# Residue swaps in an antibody Fv modelled against GD13993

The target was GD13993 from the melanogaster subgroup, or possibly one domain of it.

Target sequence: MPTFEEIVEKAKNFKNLPSKEEFLEFYGYYKQATVGDCNIEEPEDEEKKARYNAWKSKAGLTAEDAKAYYIEVYKKYAPQYE

Starting Fv, numbered sequentially along its heavy (H:) and light (L:) chains: VH: QVQLVESGPGLVQPSQSLSITCTVSGFSLSSYPYHWVRQSPGKGLEWLGVIAWFDLKFYNAAFISRLSITKDNSKSQVFFKMNSLQPNDTAVYYCDRADGPTRGFEYWGQGTLVTVSA VL: DVLMTQSPLSLPVSLGDQASISCRSSQTLQNSNGTNLLEWYLQKPGQSPKLLIYKASNRSYGVPDRFSGSGSGTDFTLKISRVEAEDLGVYYCFQRRHRPYTFGGGTKLEIK

The two are predicted to dock like this:
């Protein structure tokens, strides 16, 4: 089975852009998995705020669980981007 | 109404850099992907790259060593920079907006002619 | 890179005729979900290209229903049921399945 790190690389190499919502779903689990609970103040910039909210919404997940959810998000979306 | 306007230098000397600004009006820049395409008599239409939400970028591999696409959401501008221009880079350069990641280019600028002198 | 081959290179017509333009790709443009990532554009003299069709068969906003796209995989067709003067120009197919995305060489629709 591919590792989390391998799946992250595959998602970065999608043949087409993910939607904004798909990107944010990947981003939230990625930040929770690699950093842990959101530890920044809410930003003012629209795009930074969207990333902040996606990350903050995953608070409380362990790194192991966040990695597992990231892989499930990848499996959900990958067919259309391969 | 959505409008995209390219602003570029017109004439560029060989080996110099090209900078083009695409100014977008009518909608938020952060909501859409912006593609760059050029058109020349010798090579026709060529896709150069895209920038989208969260600064996601893809470049045409043939140009990746000399191409940089950036944006400034607060100014509603997308920036195209290409280094080391040669005469065969002479083309009309377009910025284009797609309505989504797999949607077509619904909006095109008028294009800006860039000529690289001999 | 995916090669996009259009035929014919020039298509002379009379107004009111049906026109048919072919585009073939060197690799399948269909993704794993069955979506064909193929677009058609019209460029009139002195103008930027204009999107007509995306995903092989979907008309863009404001495009008349006399334009229809069809095909799958590697073979695609644009049909115009009744050519009008405003339809004249160069038609390009464009693939969005494989990076770098690539255009066809164009088909010029012109009056006999």
């Amino acid at each position: 089975m591919p590792t989390f790190e391998e799946i992250v690389e595959k998602a970065k190499n999608f043949k087409n852009l993910p939607s904004k919502e798909e990107f944010l779903e990947f981003y939230g689990y990625y930040k929770q998995a690699t950093v842990g609970d959101c530890n920044i103040e809410e930003p003012e910039d629209e795009e930074k705020k969207a990333r902040y909210n996606a990350w903050k919404s995953k608070a409380g997940l362990t790194a192991e669980d966040a990695k597992a959810y990231y892989i499930e998000v990848y499996k959900k979306y990958a067919p259309q981007y391969e | 109404q959505v409008q995209l306007v390219e602003s570029g230098p017109g004439l560029v000397q060989p080996s110099q850099s090209l900078s083009i600004t695409c100014t977008v009006s009518g909608f938020s820049l952060s909501s859409y992907p912006y593609h760059w395409v050029r058109q020349s008599p010798g090579k026709g239409l060529e896709w150069l790259g895209v920038i989208a939400w969260f600064d996601l970028k893809f470049y045409n591999a043939a140009f990746i060593s000399r191409l940089s696409i950036t944006k400034d959401n607060s100014k509603s501008q997308v920036f195209f920079k290409m280094n080391s221009l040669q005469p065969n880079d002479t083309a009309v350069y377009y910025c284009d907006r797609a309505d989504g990641p797999t949607r077509g280019f619904e909006y095109w600028g008028q294009g800006t002619l860039v000529t690289v002198s001999a | 890179d995916v090669l996009m081959t259009q035929s014919p290179l020039s298509l002379p017509v009379s107004l009111g005729d049906q026109a048919s333009i072919s585009c073939r790709s060197s690799q399948t443009l269909q993704n794993s979900n069955g979506t064909n990532l193929l677009e058609w554009y019209l460029q009139k003299p002195g103008q930027s290209p204009k999107l007509l069709i995306y995903k092989a068969s979907n008309r863009s906003y404001g495009v008349p229903d006399r334009f229809s796209g069809s095909g799958s995989g590697t073979d695609f067709t644009l049909k115009i049921s009744r050519v009008e003067a405003e339809d004249l120009g160069v038609y390009y197919c464009f693939q969005r399945r494989h990076r770098p995305y690539t255009f066809g060489g164009g088909t010029k629709l012109e009056i006999k």

All structures and outcomes were computed rather than measured, and real binding may differ.

## H:S28G + H:F54I + L:R97S

In the starting design, the initial reference, H:S28 grazed target E46. H:F54, in CDR-H2, lay against target K20, F23, L24, E47, A50 and R51, and its backbone hydrogen-bonded to E47. L:R97 bonded to the backbone of target E82, near the like charge of K15.

On our reading of the prediction, these swaps were a large loss for binding. The mutant could not be placed reliably. Removing the well-surrounded aromatic ring was a plausible cause, but no swap was isolated.

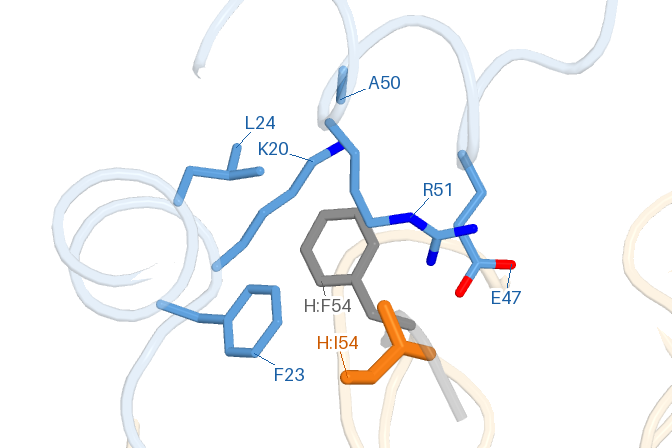
H:F54I beside target K20, F23, L24, E47, A50 and R51, with the old side chain gray, the new one orange and target residues blue. These views use one predicted model apiece and draw its polar contacts as dashes; a bond that most other predictions lack is treated as absent in the text.

## H:S31M + H:A52V + L:H98F

H:S31 made marginal contact with target K20, H:A52 rested on L17, and L:H98 hydrogen-bonded to K15.

The mutant behaved in the model as a severely compromised binder, with no dependable pose. Each swap added hydrophobic bulk, and phenylalanine could not reproduce the histidine's hydrogen bond, so crowding or lost polarity may have been responsible.

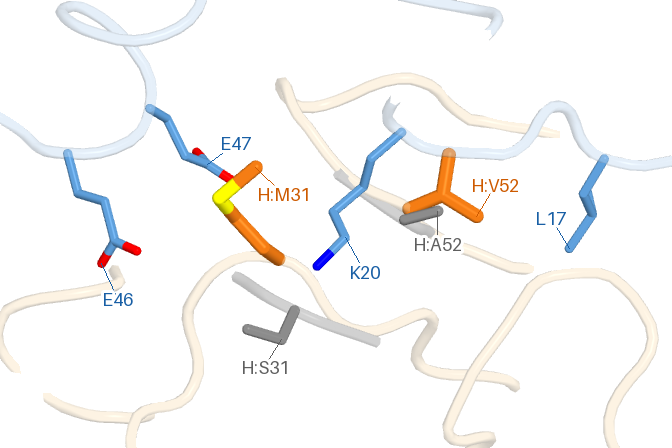
H:S31M and H:A52V with target L17, K20, E46 and E47.

## H:S31M + H:A52S + H:W53R

Next to H:S31, which brushed target K20, and H:A52, which touched L17, H:W53 covered S19 and K20 and hydrogen-bonded to the P18 backbone.

Together, the changes sharply decreased predicted affinity and left the binding position uncertain. Arginine may have been poorly suited to a site beside the positive target K20. However, this mutant shared H:S31M with the previous one, and the causes could not be separated.

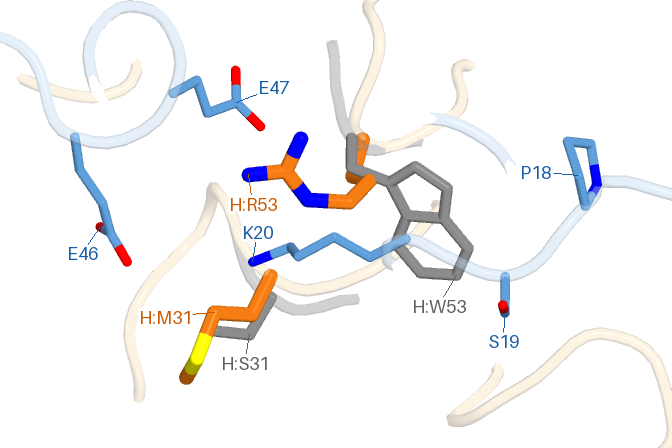
H:W53R and H:S31M laid onto the earlier design's pose, with target P18, S19, K20, E46 and E47.

## L:S32G

L:S32, in CDR-L1, touched target P79 and hydrogen-bonded to its backbone.

The swap amounted to a predicted upgrade to binding, and the mutant became the reference. Glycine formed a backbone-to-backbone hydrogen bond with target P79, while L:N33 gained contact with P79 and H:P101 with Y81. H:W53 lost its bond to target P18, H:L56 lost contact with P18, and H:D55 no longer sat near the like charge of E47. Removing the side chain probably let the loop settle against the end of the target's last helix, shifting the wider interface.

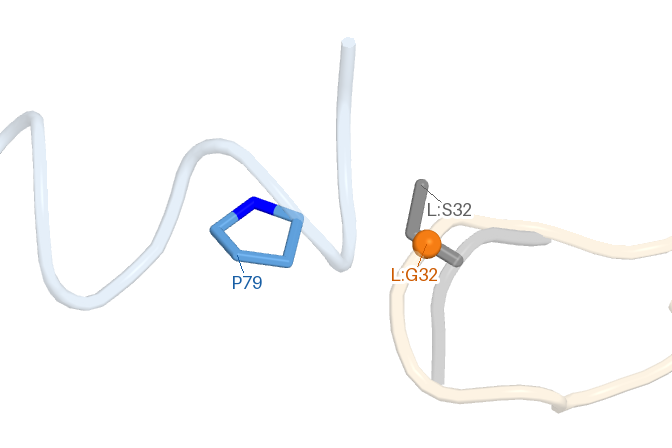
L:S32G beside target P79.

## H:S30A

In the new reference, H:S30 of CDR-H1 lay against target E47.

With H:S30A, the binder was predicted to bind about as tightly, and the reference was retained. Alanine preserved the contact, suggesting that the serine hydroxyl contributed little.

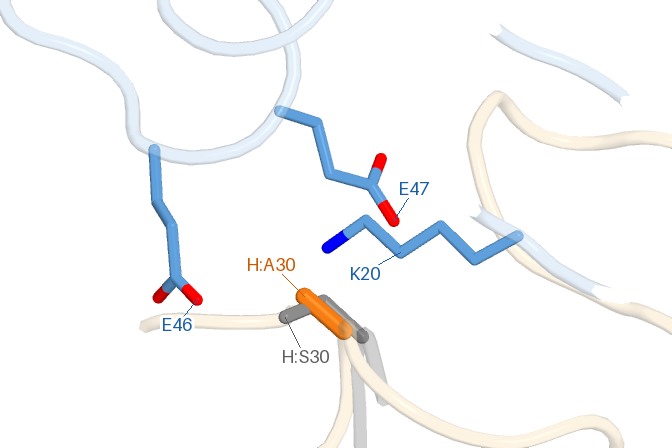
H:S30A with target K20, E46 and E47.

## H:S30K + H:F54D + L:N33G

H:S30 adjoined target E47, H:F54 sat among K20, F23, L24, E47 and R51, and L:N33 touched P79 and Q80.

When binding was assessed computationally, the mutant was far weaker than the reference and had no trustworthy pose. Aspartate would have brought a negative charge to a partly hydrophobic site beside target E47, although the other swaps may also have contributed.

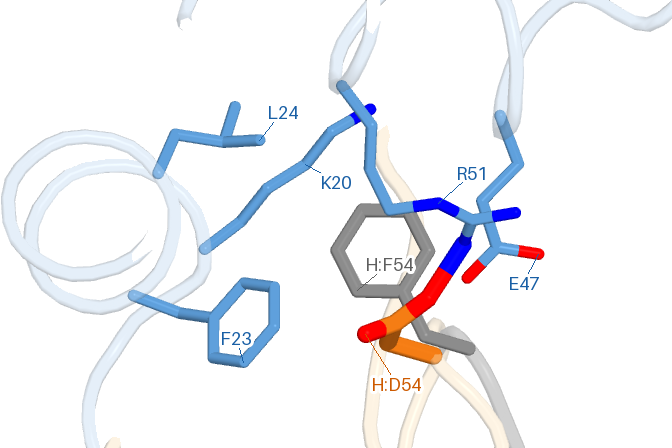
H:F54D with target K20, F23, L24, E47 and R51.

## H:L56V

H:L56, in CDR-H2, contacted the hydrophobic target residues L17 and F23.

We read the swap as making no appreciable difference to predicted binding, and it was not carried forward. The shorter valine reached target F23 but no longer L17, implying that this particular contact with L17 was dispensable.

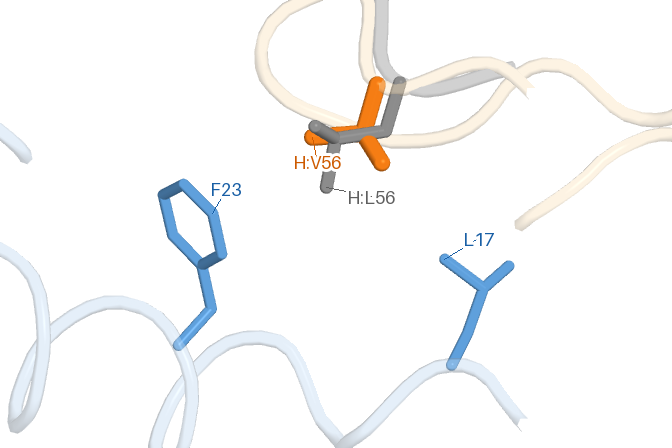
H:L56V with target L17 and F23.

## L:L37M

L:L37, in CDR-L1, only skimmed target N16.

The mutant behaved in the model as roughly equivalent to the reference, which stood. Methionine made no persistent target contact, consistent with a peripheral position.

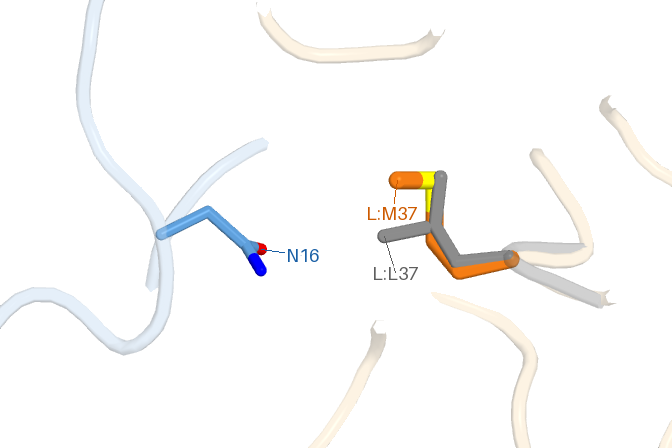
L:L37M near target N16.

## L:N33A

L:N33 rested against target P79 and Q80.

This change left predicted affinity essentially unaltered and was not adopted. Alanine lost the contact with target Q80, but still touched P79 and formed a backbone-to-backbone hydrogen bond with it. These effects may have offset each other.

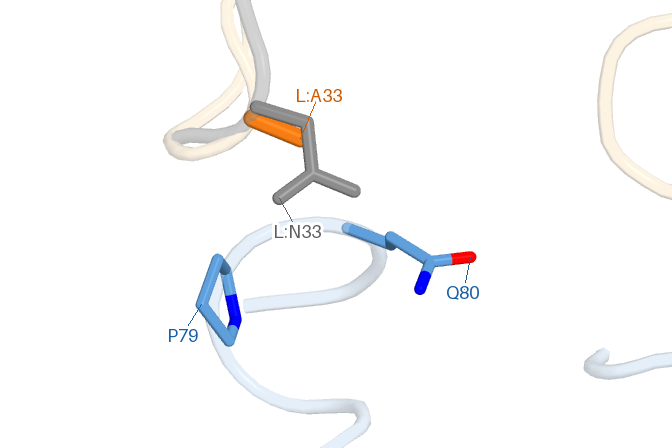
L:N33A with target P79 and Q80.

## H:F54R + H:P101T + L:G32L

H:F54 occupied its site around target F23 and L24. H:P101, in CDR-H3, touched target P18, S19 and Y81, and L:G32 bonded to the P79 backbone.

The combination represented a major downgrade to predicted binding, and no credible complex emerged. It placed a positive charge near target K20 and R51, removed a loop-stiffening proline and added bulk beside P79. Any of these could have been disruptive.

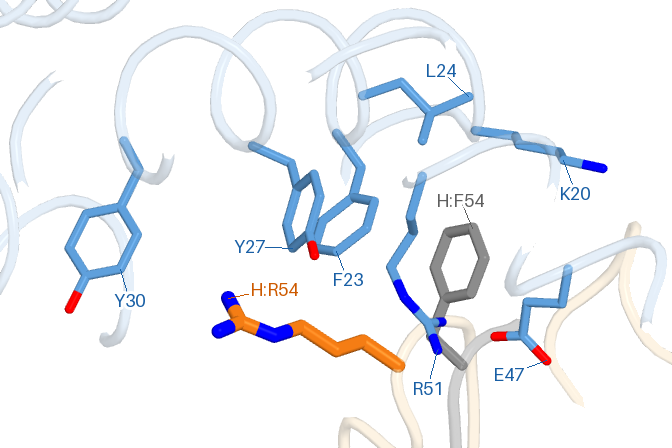
H:F54R with target K20, F23, L24, Y27, Y30, E47 and R51.

## H:F54N

H:F54, which contacted target K20, F23, L24, E47 and R51, was here replaced alone.

With H:F54N, the binder was predicted to bind far less tightly, and its placement became unreliable. This swap was thus sufficient to unsettle the modelled complex. A small polar amide presumably could not replace a broad ring against target F23, L24 and the aliphatic parts of the surrounding charged residues.

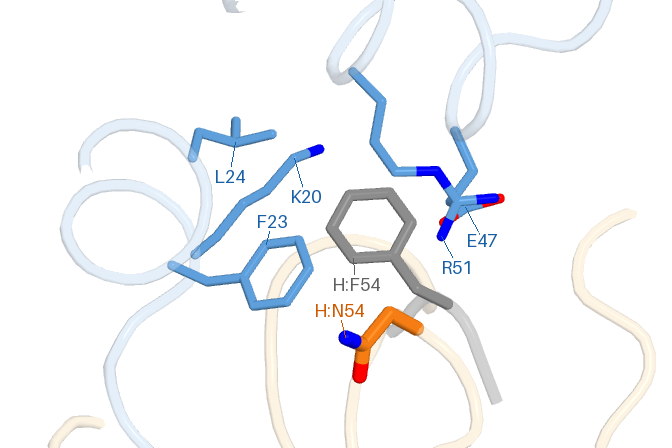
H:F54N with target K20, F23, L24, E47 and R51.

## H:S30D

H:S30 sat against the acidic target E47.

In the computed assessment, the mutant bound about as strongly as the reference, which was kept. Aspartate maintained the contact despite bringing like charges together, possibly because solvent screened the repulsion.

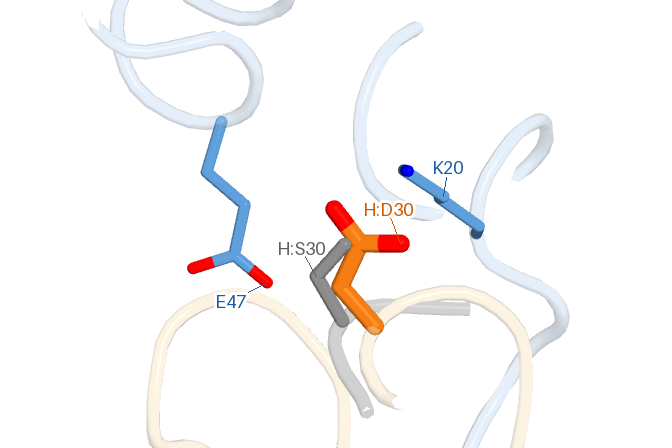
H:S30D with target K20 and E47.

## H:S30N

The same serine beside target E47 was exchanged for an uncharged amide.

In our interpretation, the swap was neutral for predicted binding, and the serine stayed. Asparagine still touched target E47, and its backbone hydrogen-bonded to K20 without evident benefit. Together with the alanine and aspartate mutants, this suggested a position tolerant of small side chains.

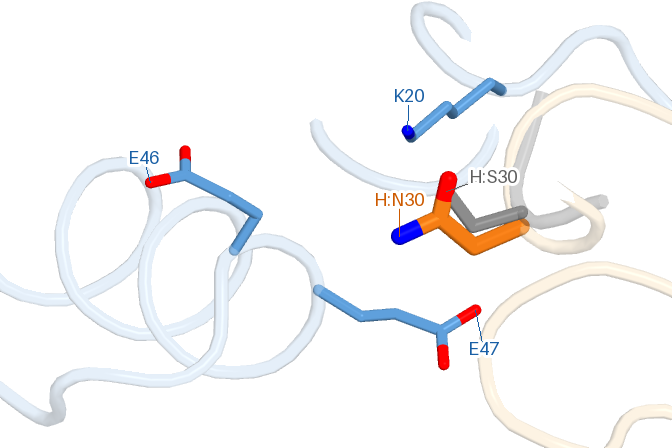
H:S30N with target K20, E46 and E47.

## H:S30N + H:F54L + L:N31S

H:S30 bordered target E47, and H:F54 lay against F23, L24 and their neighbours. L:N31 touched target Q80 and hydrogen-bonded to its backbone.

The mutant behaved as a much poorer binder in the model, which could not position it with confidence. Since H:S30N alone had been neutral, suspicion fell on the other swaps. Leucine may have been an inadequate substitute for the flat ring, or serine too short to reach target Q80.

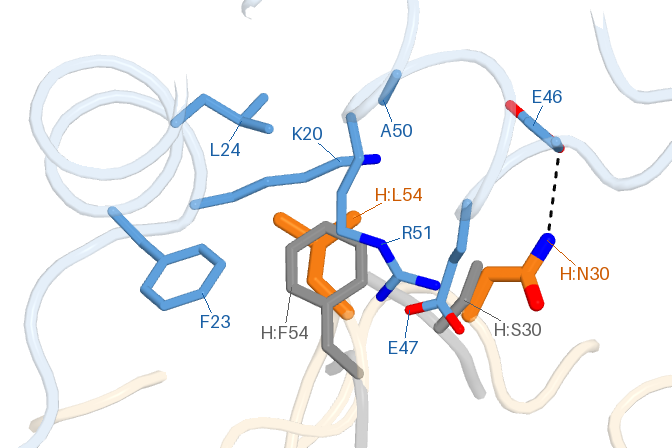
H:F54L and H:S30N with target K20, F23, L24, E46, E47, A50 and R51.

## L:H98Y

In the reference, L:H98 of CDR-L3 made only glancing contact with target K15.

The change decreased predicted affinity and was discarded. Tyrosine lay more fully against target K15, and the H:P101 backbone gained a hydrogen bond to N16. These added contacts did not explain the decline.

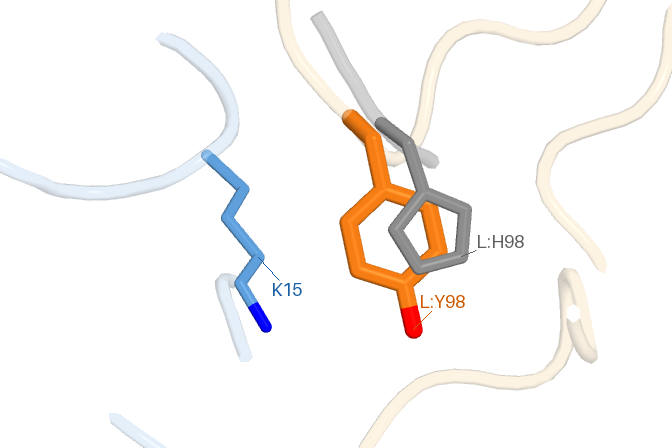
L:H98Y beside target K15.

## L:G32A

L:G32 met target P79 through a hydrogen bond between their backbones.

The swap counted as a predicted downgrade to binding, so glycine was retained. Alanine kept the bond and added contact with target P79. Because both serine and alanine touched P79 yet fared worse than glycine, even a small side chain may have hindered the loop's preferred shape or approach.

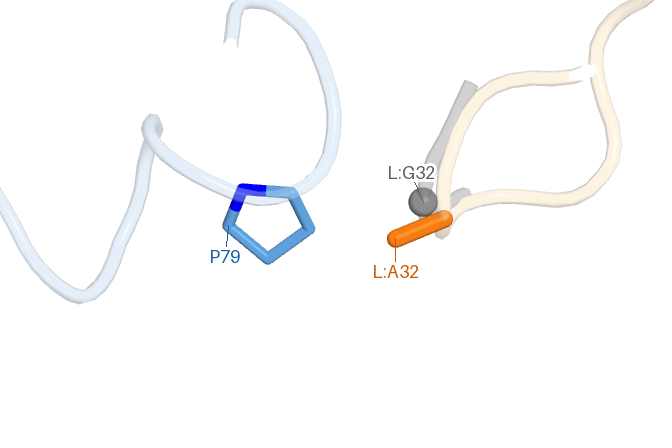
L:G32A beside target P79.

## H:W53Y

In the reference, H:W53 spread over target P18, S19, K20 and F23, having lost its original hydrogen bond to P18.

With H:W53Y, the binder was predicted to bind much more tightly, and this mutant became the reference. Tyrosine hydrogen-bonded to the backbones of target P18 and K20 and still lay against S19 and K20, while H:S30 gained a bond to E46. A smaller ring bearing a hydroxyl probably suited the exposed backbone where this target loop entered a helix.

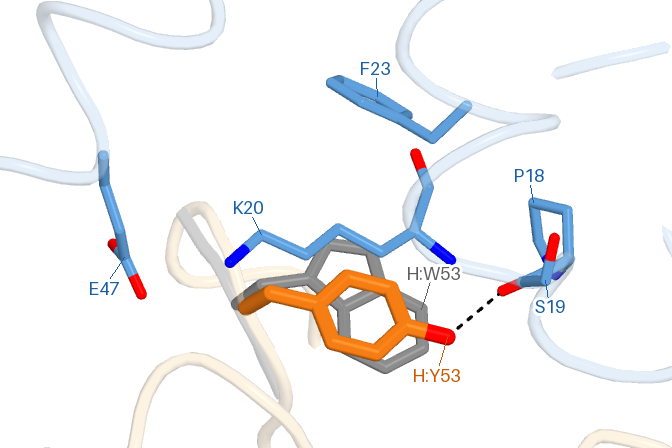
H:W53Y with target P18, S19, K20, F23 and E47.

## H:F58Y + H:D99N + L:R96L

H:F58 touched target L17, H:D99 had no lasting target contact, and L:R96 hydrogen-bonded to N16 through its backbone.

When assessed in the model, the mutant bound more strongly than the reference and replaced it. H:Y58 bonded to the target F14 backbone and lay against N16 and L17. H:N99 made no steady contact, and L:L96 preserved the backbone bond. Elsewhere, H:Y53 gained contact with target P18 and H:T102 with N16, and L:R99 bonded to the N13 backbone. The new hydroxyl offered a plausible explanation, but the accompanying charge removals may also have helped, and no swap could be credited alone.

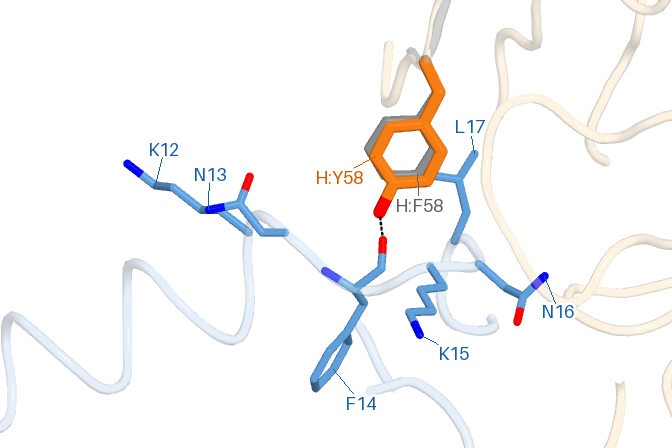
H:F58Y with target K12, N13, F14, K15, N16 and L17.

## The resulting design

The best design carried L:S32G + H:W53Y + H:F58Y + H:D99N + L:R96L. It was predicted to bind far better than the starting Fv, with a confidently modelled interface.

Its sequences were: VH: QVQLVESGPGLVQPSQSLSITCTVSGFSLSSYPYHWVRQSPGKGLEWLGVIAYFDLKYYNAAFISRLSITKDNSKSQVFFKMNSLQPNDTAVYYCDRANGPTRGFEYWGQGTLVTVSA VL: DVLMTQSPLSLPVSLGDQASISCRSSQTLQNGNGTNLLEWYLQKPGQSPKLLIYKASNRSYGVPDRFSGSGSGTDFTLKISRVEAEDLGVYYCFQLRHRPYTFGGGTKLEIK

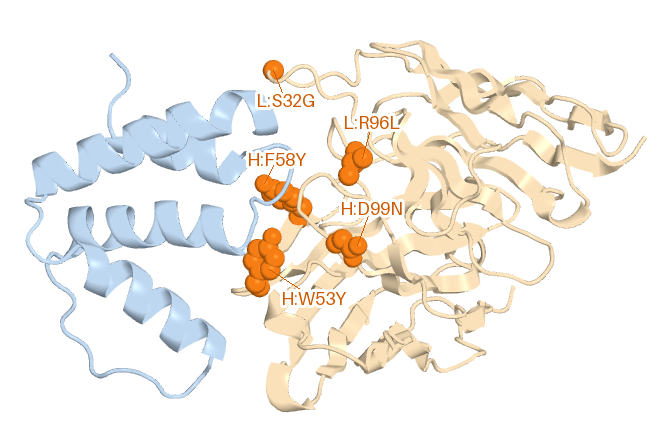
The whole final complex, with the target pale blue, the binder pale orange and side chains that differ from the start as orange spheres.

## What the predictions favored against GD13993

The predictions favored phenylalanine at H:54, set against the helical target residues K20, F23, L24, E47, A50 and R51. Every mutant lacking it fared far worse, although only asparagine was tested alone. H:K71 and H:N73 bordered this site with a salt bridge and a hydrogen bond to target E47.

Along target N13 to K20, the favored side chains combined surface contact with hydrogen bonds to exposed backbone. Tyrosine was clearly preferred to tryptophan at H:53, and it also appeared at H:58 within a beneficial combination. L:R99 and L:Y101 supplied further backbone bonds, while H:V50 and H:L56 provided hydrophobic cover for target L17.

Near target P79 to Y81, the predictions favored glycine at L:32, with L:N31, H:P101 and H:T102 making the neighbouring contacts. H:30, H:56, L:33 and L:37 tolerated the modest single swaps tried, without gain. The changes to avoid were removing the H:54 ring, adding a side chain at L:32 and introducing tyrosine at L:98, the latter two showing that additional contact did not ensure better predicted binding.